# Substitutions in a minibinder against a Devosia LprI-like protein

The target was the lysozyme inhibitor LprI-like N-terminal domain-containing protein from Devosia.

Target sequence, possibly a single domain: MLKRYLFVLPMLLLISPGQADDVLDELSARSHVPVGELEDILADCETTQMAMNLCAFYDFVEADMNLEKIVQDNAEGMSKTETKAHLDEIAAWRSEAEGECNAAADEEAEGGSMRPMVYSYCMQEKLDQRATEEVEG

Starting binder sequence: NEILWQLYIIKYYVMRGIRPNIFQLAEASKRAKGGSGEAKELMKILLEQIRELEEINKIVNKMIKEAKKQ

Backbone model:
Amino acid sequence: MLKRYLFVLPMLLLISPGQADDVLDELSARSHVPVGELEDILADCETTQMAMNLCAFYDFVEADMNLEKIVQDNAEGMSKTETKAHLDEIAAWRSEAEGECNAAADEEAEGGSMRPMVYSYCMQEKLDQRATEEVEG
Amino acid sequence: NEILWQLYIIKYYVMRGIRPNIFQLAEASKRAKGGSGEAKELMKILLEQIRELEEINKIVNKMIKEAKKQ
Repeated sequence: MLKRYLFVLPMLLLISPGQADDVLDELSARSHVPVGELEDILADCETTQMAMNLCAFYDFVEADMNLEKIVQDNAEGMSKTETKAHLDEIAAWRSEAEGECNAAADEEAEGGSMRPMVYSYCMQEKLDQRATEEVEG
Repeated sequence: NEILWQLYIIKYYVMRGIRPNIFQLAEASKRAKGGSGEAKELMKILLEQIRELEEINKIVNKMIKEAKKQ
């Protein structure tokens, strides 16, 4: 049991900073914060609520982009009609997830500054679960 | 609340632990579709690890709810 959790930790150290930051560009677009400022904030996720919010948002965006890539890869084996039907299904699922996470964030944060962080965690949880389901088929 | 703050930091790292397993799962899935039995076995291991981390995350979520009642 403990040995499996140890394998997870080393994998986080293999992320290549020079090639991987399509996520940072997308986060910049969604947050309206310039990339250079995001780099400074994301360097320390534990110090302020703003940093936690943006670090969580980064992870949400990465999960979102990962699901999109998996769906695109799966579409390579599908007709155009099948692809459209599946994309429509995912869009409906995503709309429901957004509603659920807005409600959860409203309840947990109660109007506080941690709301973006709570929303981002909720969305990441749902996106990761959906990605796993999409891989399983 | 210092306890609550630390619980959200713990949650952050637990959730980041899930993501490398999903990346590897997606890569293993491509190899399994290509016929690799090794990749199919790797997928089973990765799915089990993801589920275990999700259970830890549920525990952290429960601790957060309990800490907010203070």

Nothing was measured here: all structures and outcomes were computational predictions.

## Variant 1: p.Tyr12Ile + p.Arg16Asn

In helix 1 of the starting binder, the initial baseline, Tyr12 lay against target Cys45, Met52, Cys55 and Tyr121, while Arg16 formed a salt bridge with target Asp59. With isoleucine and asparagine substituted, the modelled interaction became much weaker. Of those partners only Tyr121 remained, and Asn16 touched target Val8 instead. Lost packing and lost charge pairing may both have contributed.

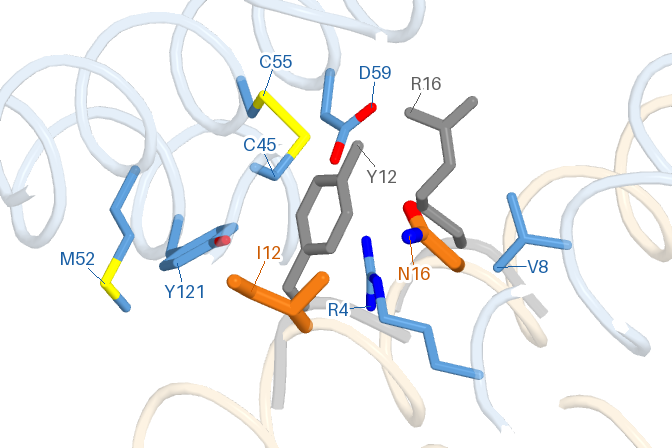
p.Tyr12Ile + p.Arg16Asn near target Met52, Asp59 and Tyr121, with old side chains gray, new ones orange and target residues blue. In every panel, a dashed line is a polar contact in that particular model; only those that persist from model to model count as bonds in the text.

## Variant 2: p.Tyr13Lys

Binder Tyr13, in helix 1, rested against target Glu46 and hydrogen-bonded to it. Lysine left the modelled interaction about the same. It formed a salt bridge with that glutamate, apparently an even trade, and was not kept.

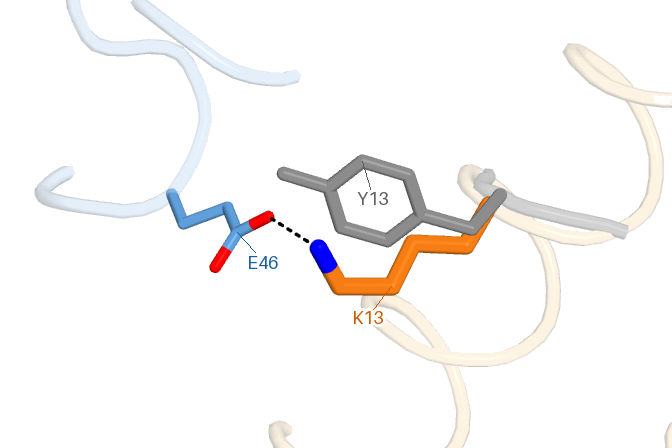
p.Tyr13Lys beside target Glu46.

## Variant 3: p.Leu53Tyr

Leu53, in the binder's helix 2, had no stable contact with the target. The modelled interaction weakened with tyrosine there. Tyr53 found no partner either, but binder Trp5 lost target Thr48 and Gln49, suggesting that the larger ring acted indirectly.

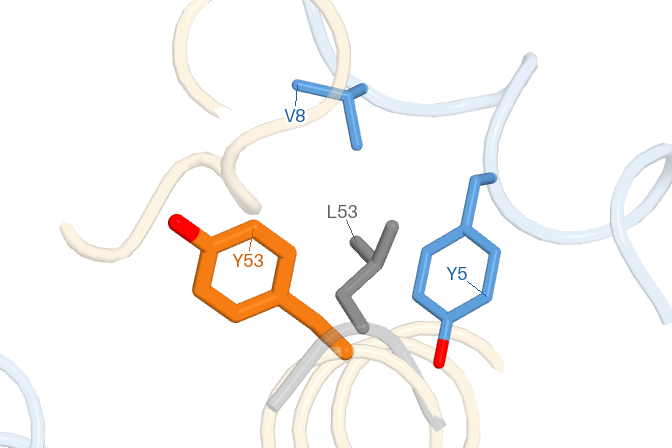
p.Leu53Tyr with target Tyr5 and Val8.

## Variant 4: p.Ile50Ala + p.Glu52Asp

In helix 2, binder Ile50 grazed target Thr132, and Glu52 had no lasting partner. Shortening both made the modelled interaction weaker. Neither replacement engaged the target, and binder Phe23 lost target Glu62 and Asn66. The isoleucine's bulk may have helped position the helices.

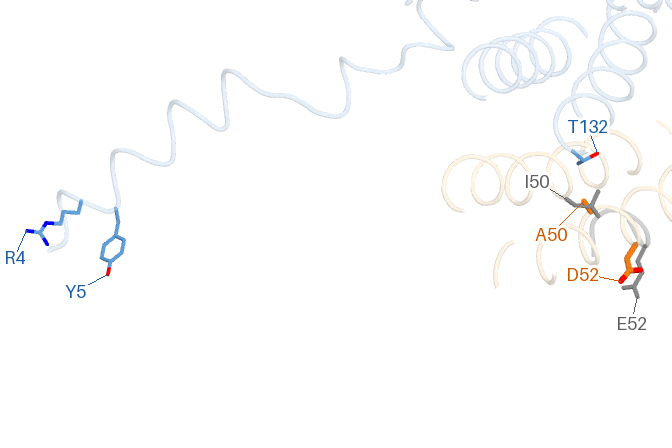
p.Ile50Ala + p.Glu52Asp with target Arg4, Tyr5 and Thr132.

## Variant 5: p.Leu25Met + p.Ser29Asp

On helix 1, binder Leu25 touched target Thr132 and Val135, and binder Ser29 brushed the latter. Methionine and aspartate made little difference to the modelled interaction. Met25 preserved both contacts, as a similarly nonpolar residue might, and Asp29 settled against the valine without evident benefit.

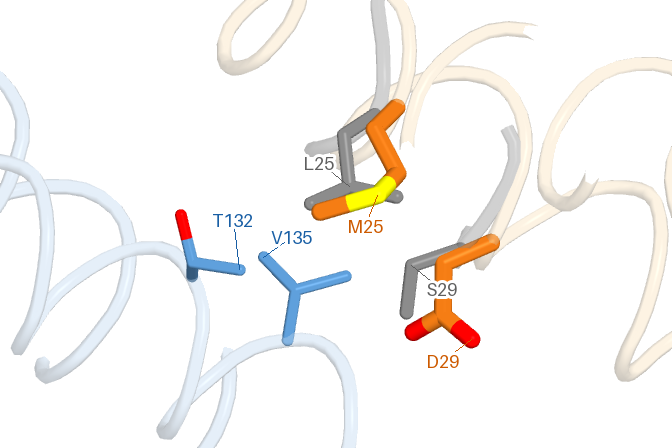
p.Leu25Met + p.Ser29Asp near target Thr132 and Val135.

## Variant 6: p.Gln49Lys + p.Ile64Lys

Binder Gln49 made no persistent target contact, and Ile64, also in helix 2, only just reached target Glu108. With lysine at both positions, the modelled interaction held roughly steady. Lys64 paired with Glu108, but such salt bridges often gain little because both charges give up contact with water.

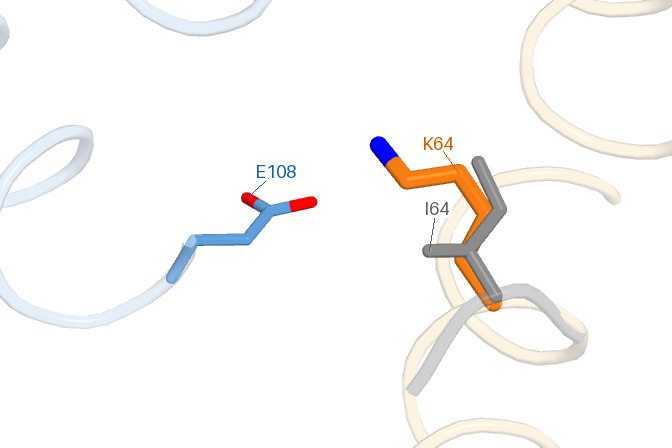
p.Ile64Lys beside target Glu108.

## Variant 7: p.Arg51Ala + p.Ile56Tyr

In helix 2, binder Arg51 formed a salt bridge with target Glu136, whereas Ile56 had no regular partner. The modelled interaction was essentially unchanged by alanine and tyrosine. Neither held a target contact, so that bridge appeared dispensable. The starting design remained the baseline.

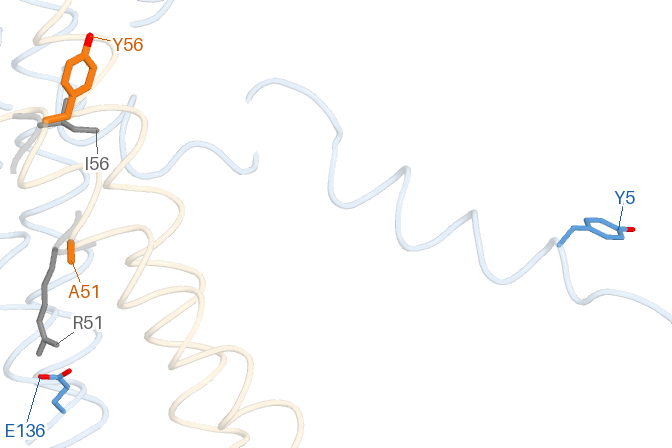
p.Arg51Ala + p.Ile56Tyr with target Tyr5 and Glu136.

## Variant 8: p.Tyr12Arg + p.Lys68Leu

Binder Tyr12 sat among target Cys45, Met52, Cys55 and Tyr121, while Lys68, late in helix 2, hydrogen-bonded to the backbone of target Glu108. Arginine and leucine made the modelled interaction stronger, and both entered the baseline.

Arg12 still touched target Cys45 and Tyr121 and added a salt bridge to Asp59; binder Leu68 leaned on target Glu108 without the hydrogen bond. Elsewhere, binder Leu4 reached target Met114, and binder Asn61 hydrogen-bonded to target Glu125. Arginine can combine packing with charge pairing, but the gain could not be assigned to either substitution.

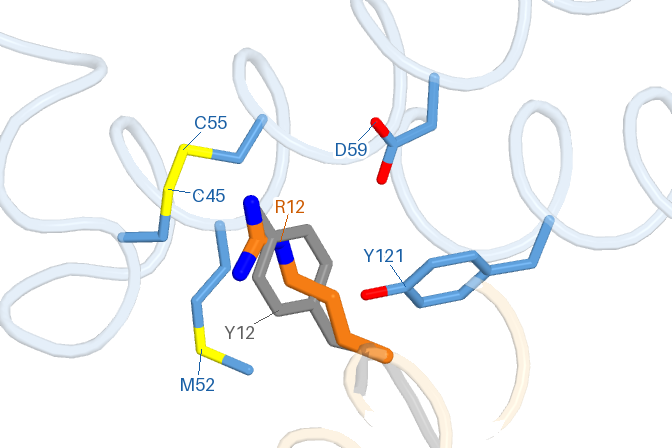
p.Tyr12Arg among target Cys45, Met52, Cys55, Asp59 and Tyr121.

## Variant 9: p.Phe23Met + p.Asn57Asp

Binder Phe23, in helix 1, contacted target Glu62 and Asn66, and Asn57, in helix 2, hydrogen-bonded to target Glu125. The modelled interaction grew stronger with methionine and aspartate, and both were carried forward.

Met23 lay against target Asn66 and Ile70, and binder Arg19 gained a hydrogen bond to target Gln124. Asp57 sat close to the like-charged target Glu125, normally a cost. A better fit of the flexible methionine may have outweighed this, although neither substitution was tested alone.

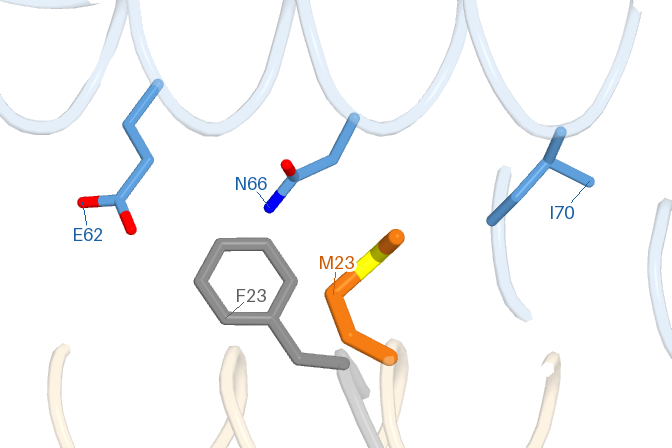
p.Phe23Met near target Glu62, Asn66 and Ile70.

## Variant 10: p.Met15Phe

Midway along helix 1, binder Met15 rested on target Gln124 and Glu125. Phenylalanine weakened the modelled interaction. The ring kept both contacts and added target Tyr121, but binder Lys11 lost its salt bridge to target Glu125. Rigid bulk probably disturbed the neighboring polar contacts.

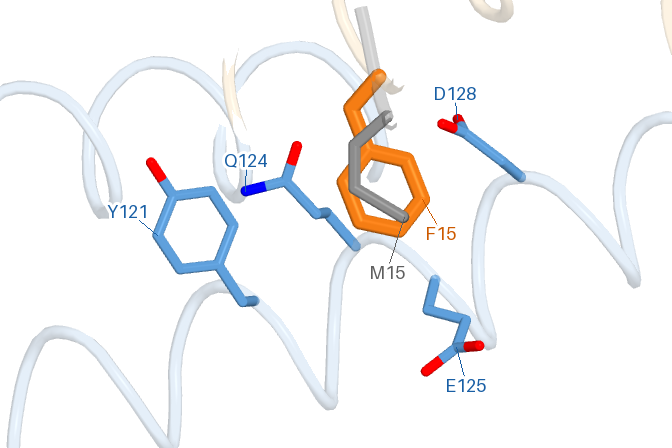
p.Met15Phe among target Tyr121, Gln124, Glu125 and Asp128.

## Variant 11: p.Tyr8Ser

Early in helix 1, binder Tyr8 hydrogen-bonded to target Glu108 and nestled against Met117 and Tyr121. With serine, the modelled interaction was far weaker. Only the contact with target Met117 survived, presumably because serine was too short to fill the space or carry its hydroxyl to the glutamate.

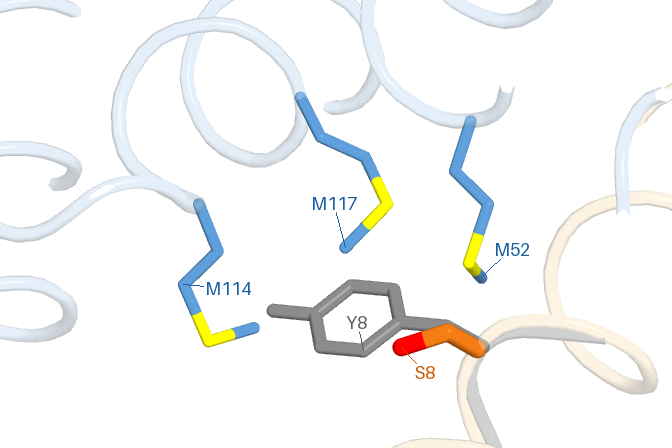
p.Tyr8Ser near target Met52, Met114 and Met117, with the old binder overlaid on the new pose.

## Variant 12: p.Arg12Phe

Binder Arg12 touched target Cys45, Cys55 and Tyr121 and paired with Asp59. The modelled interaction stayed about level with phenylalanine, which was not adopted. Phe12 retained only target Cys45, while binder Tyr13 regained packing against target Glu46. The salt bridge from position 12 therefore seemed replaceable.

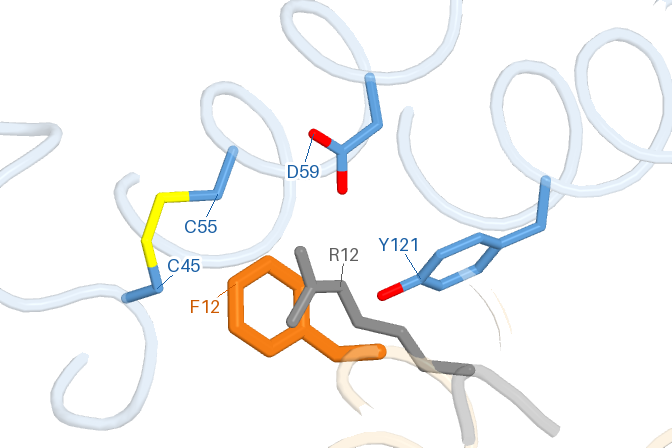
p.Arg12Phe among target Cys45, Cys55, Asp59 and Tyr121.

## Variant 13: p.Leu25Arg + p.Lys33Glu

Toward the end of helix 1, binder Leu25 contacted target Val135, and Lys33 skimmed target Asn74. Arginine and glutamate left the modelled interaction much weaker. Arg25 still touched the valine, Glu33 had no partner, and binder Trp5 and Arg19 lost their hydrogen bonds to target Glu46 and Gln124, respectively. Such distant losses suggested a shifted pose.

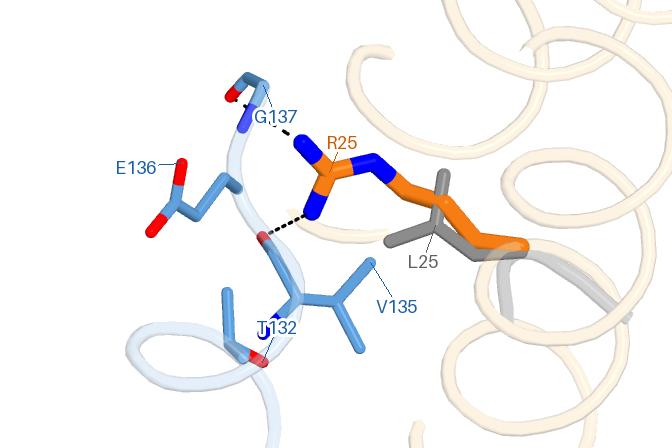
p.Leu25Arg near target Thr132, Val135 and Glu136, with the old binder overlaid on the new pose.

## Variant 14: p.Lys30Glu

Binder Lys30, in helix 1, formed a salt bridge with target Asp73 despite lying near target Lys69. Reversing its charge made the modelled interaction weaker. Glu30 held neither residue, and binder Arg19 lost target Gln124 and Asp128. Pairing with the aspartate apparently mattered more than avoiding the lysine.

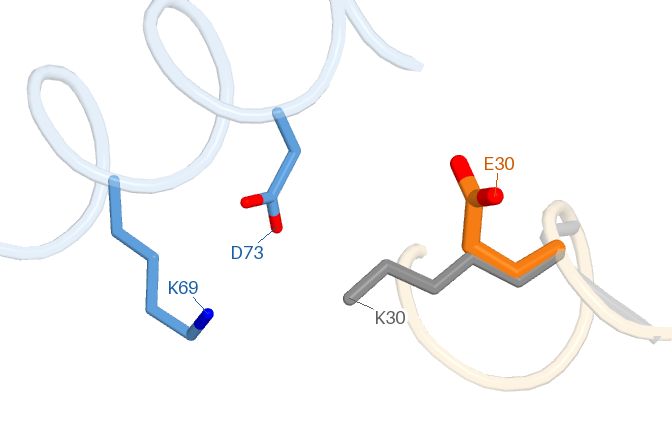
p.Lys30Glu near target Lys69 and Asp73.

## Variant 15: p.Met15Arg

Binder Met15 lay across target Gln124 and Glu125. The modelled interaction strengthened with arginine, which joined the baseline. Arg15 stretched along target Tyr121 and Glu125 and formed a salt bridge with Asp128, while binder Tyr8 regained target Met114. A flexible chain with a positive tip probably suited this acidic patch better than methionine or phenylalanine did.

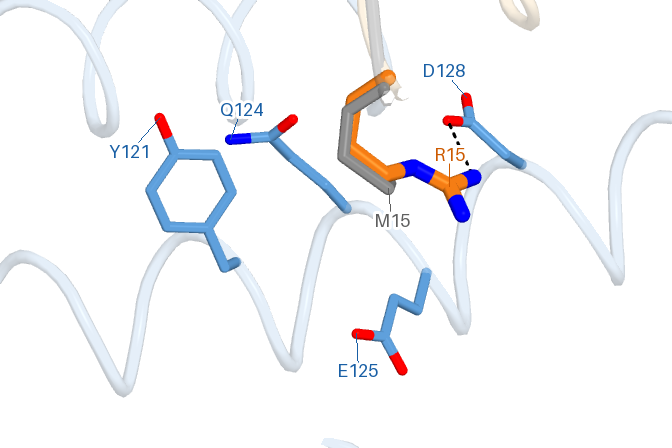
p.Met15Arg among target Tyr121, Gln124, Glu125 and Asp128.

## Variant 16: p.Arg12His + p.Ile22Phe

Binder Arg12 contacted target Cys45, Cys55, Asp59 and Tyr121, while Ile22, further along helix 1, met target Asp128 and Ala131. The two rings weakened the modelled interaction greatly. His12 touched both cysteines and target Met52 but made no salt bridge, and Phe22 added target Asn66 and Thr132. Since variant 12 had tolerated losing that bridge, crowding at position 22 was plausible, though histidine could also have been responsible.

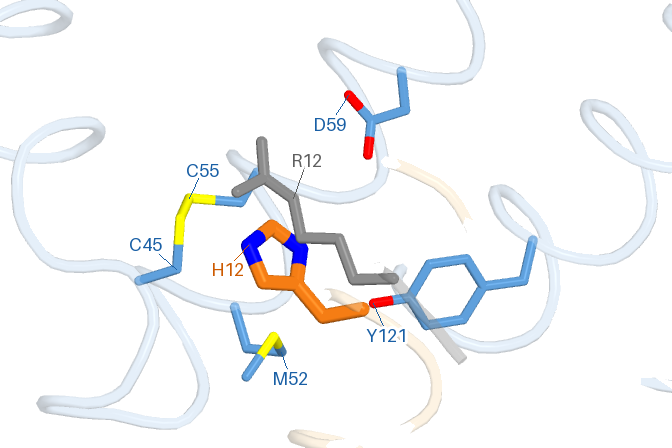
p.Arg12His among target Cys45, Met52, Cys55, Asp59 and Tyr121.

## Variant 17: p.Tyr13Lys + p.Ala67Val

Binder Tyr13 hydrogen-bonded to target Glu46, and Ala67, in helix 2, had no stable partner. Lysine and valine brought no appreciable change in the modelled interaction and were left behind. Lys13 scarcely reached the glutamate and Val67 stayed unengaged, again suggesting that the tyrosine's hydrogen bond was optional.

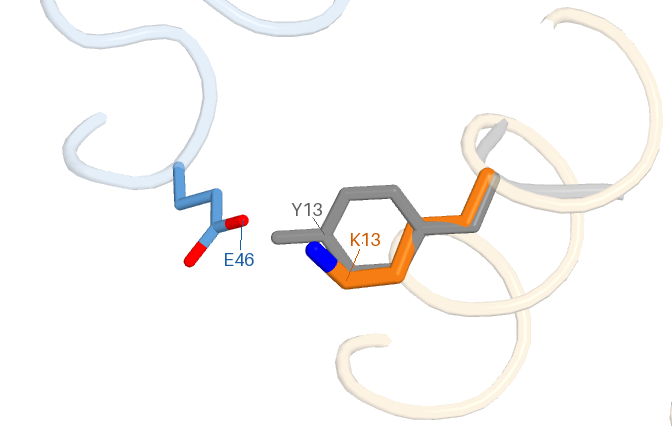
p.Tyr13Lys next to target Glu46.

## Variant 18: p.Met23Leu + p.Leu25Arg

Binder Met23 touched target Asn66 and Ile70, and Leu25 touched target Val135. With leucine and arginine, the modelled interaction got weaker. Leu23 kept both partners, while Arg25 traded the valine for a salt bridge with target Glu136, which binder Leu47 no longer contacted. Arginine at 25 was the likelier cause, given variant 13, but was never isolated.

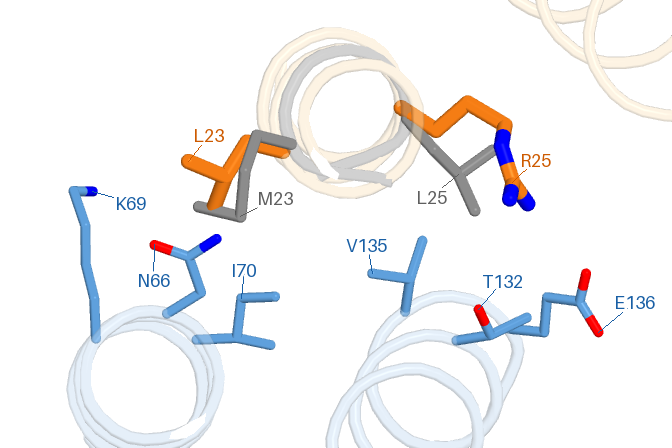
p.Met23Leu + p.Leu25Arg near target Asn66, Ile70, Val135 and Glu136.

## Variant 19: p.Arg16Glu + p.Arg19Leu

In helix 1, binder Arg16 paired with target Asp59, while Arg19 bridged target Glu62 and Asp128 and hydrogen-bonded to Gln124. A much weaker modelled interaction followed their replacement. Glu16 placed a negative charge beside target Asp59, and Leu19 merely rested against target Glu62 and Asn66. Repulsion and the lost salt bridges probably acted together.

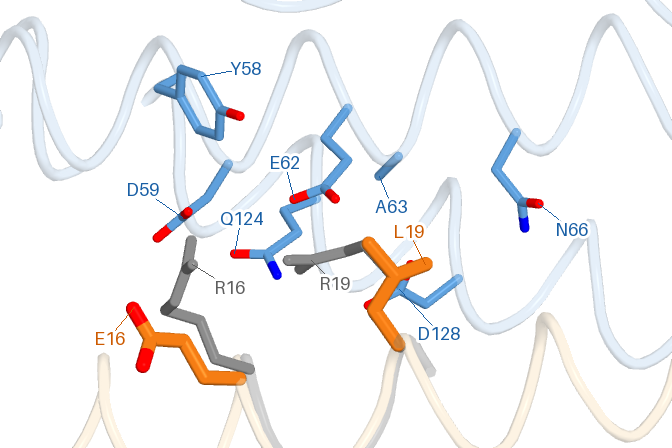
p.Arg16Glu + p.Arg19Leu among target Asp59, Glu62, Asn66, Gln124 and Asp128.

## The resulting design

The best design was variant 15, carrying p.Tyr12Arg + p.Met15Arg + p.Phe23Met + p.Asn57Asp + p.Lys68Leu. Its modelled interaction was much stronger than the starting design's, and its interface was predicted with confidence.

Final binder sequence: NEILWQLYIIKRYVRRGIRPNIMQLAEASKRAKGGSGEAKELMKILLEQIRELEEIDKIVNKMIKEALKQ

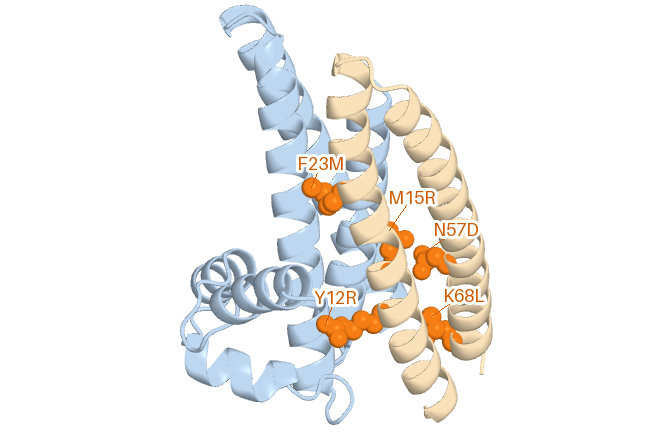
The whole final complex, with the target pale blue, the binder pale orange and side chains that differ from the start as orange spheres.

## What this target wants from a binder

The predictions favored an interface carried by helix 1, with long, positive side chains facing the target's acids. Binder Arg15 paired with target Asp128, Arg16 with target Asp59, Arg19 with target Glu62 and Asp128, and Lys30 with target Asp73. Single substitutions supported this most directly at positions 15 and 30.

They also favored a large aromatic residue, tyrosine, at binder position 8, near Trp5, which contacted the target but was never varied. Position 12 accepted arginine or phenylalanine, and position 13 tyrosine or lysine. Medium-sized nonpolar residues suited positions 22, 23 and 25, although that evidence came from paired substitutions.

The predictions disfavored serine at 8, phenylalanine at 15 and glutamate at 30, and, less certainly, removing the positive charges at 16 and 19 or placing arginine at 25. Helix 2 tolerated several changes, but tyrosine at 53 weakened the modelled interaction without any stable target contact of its own.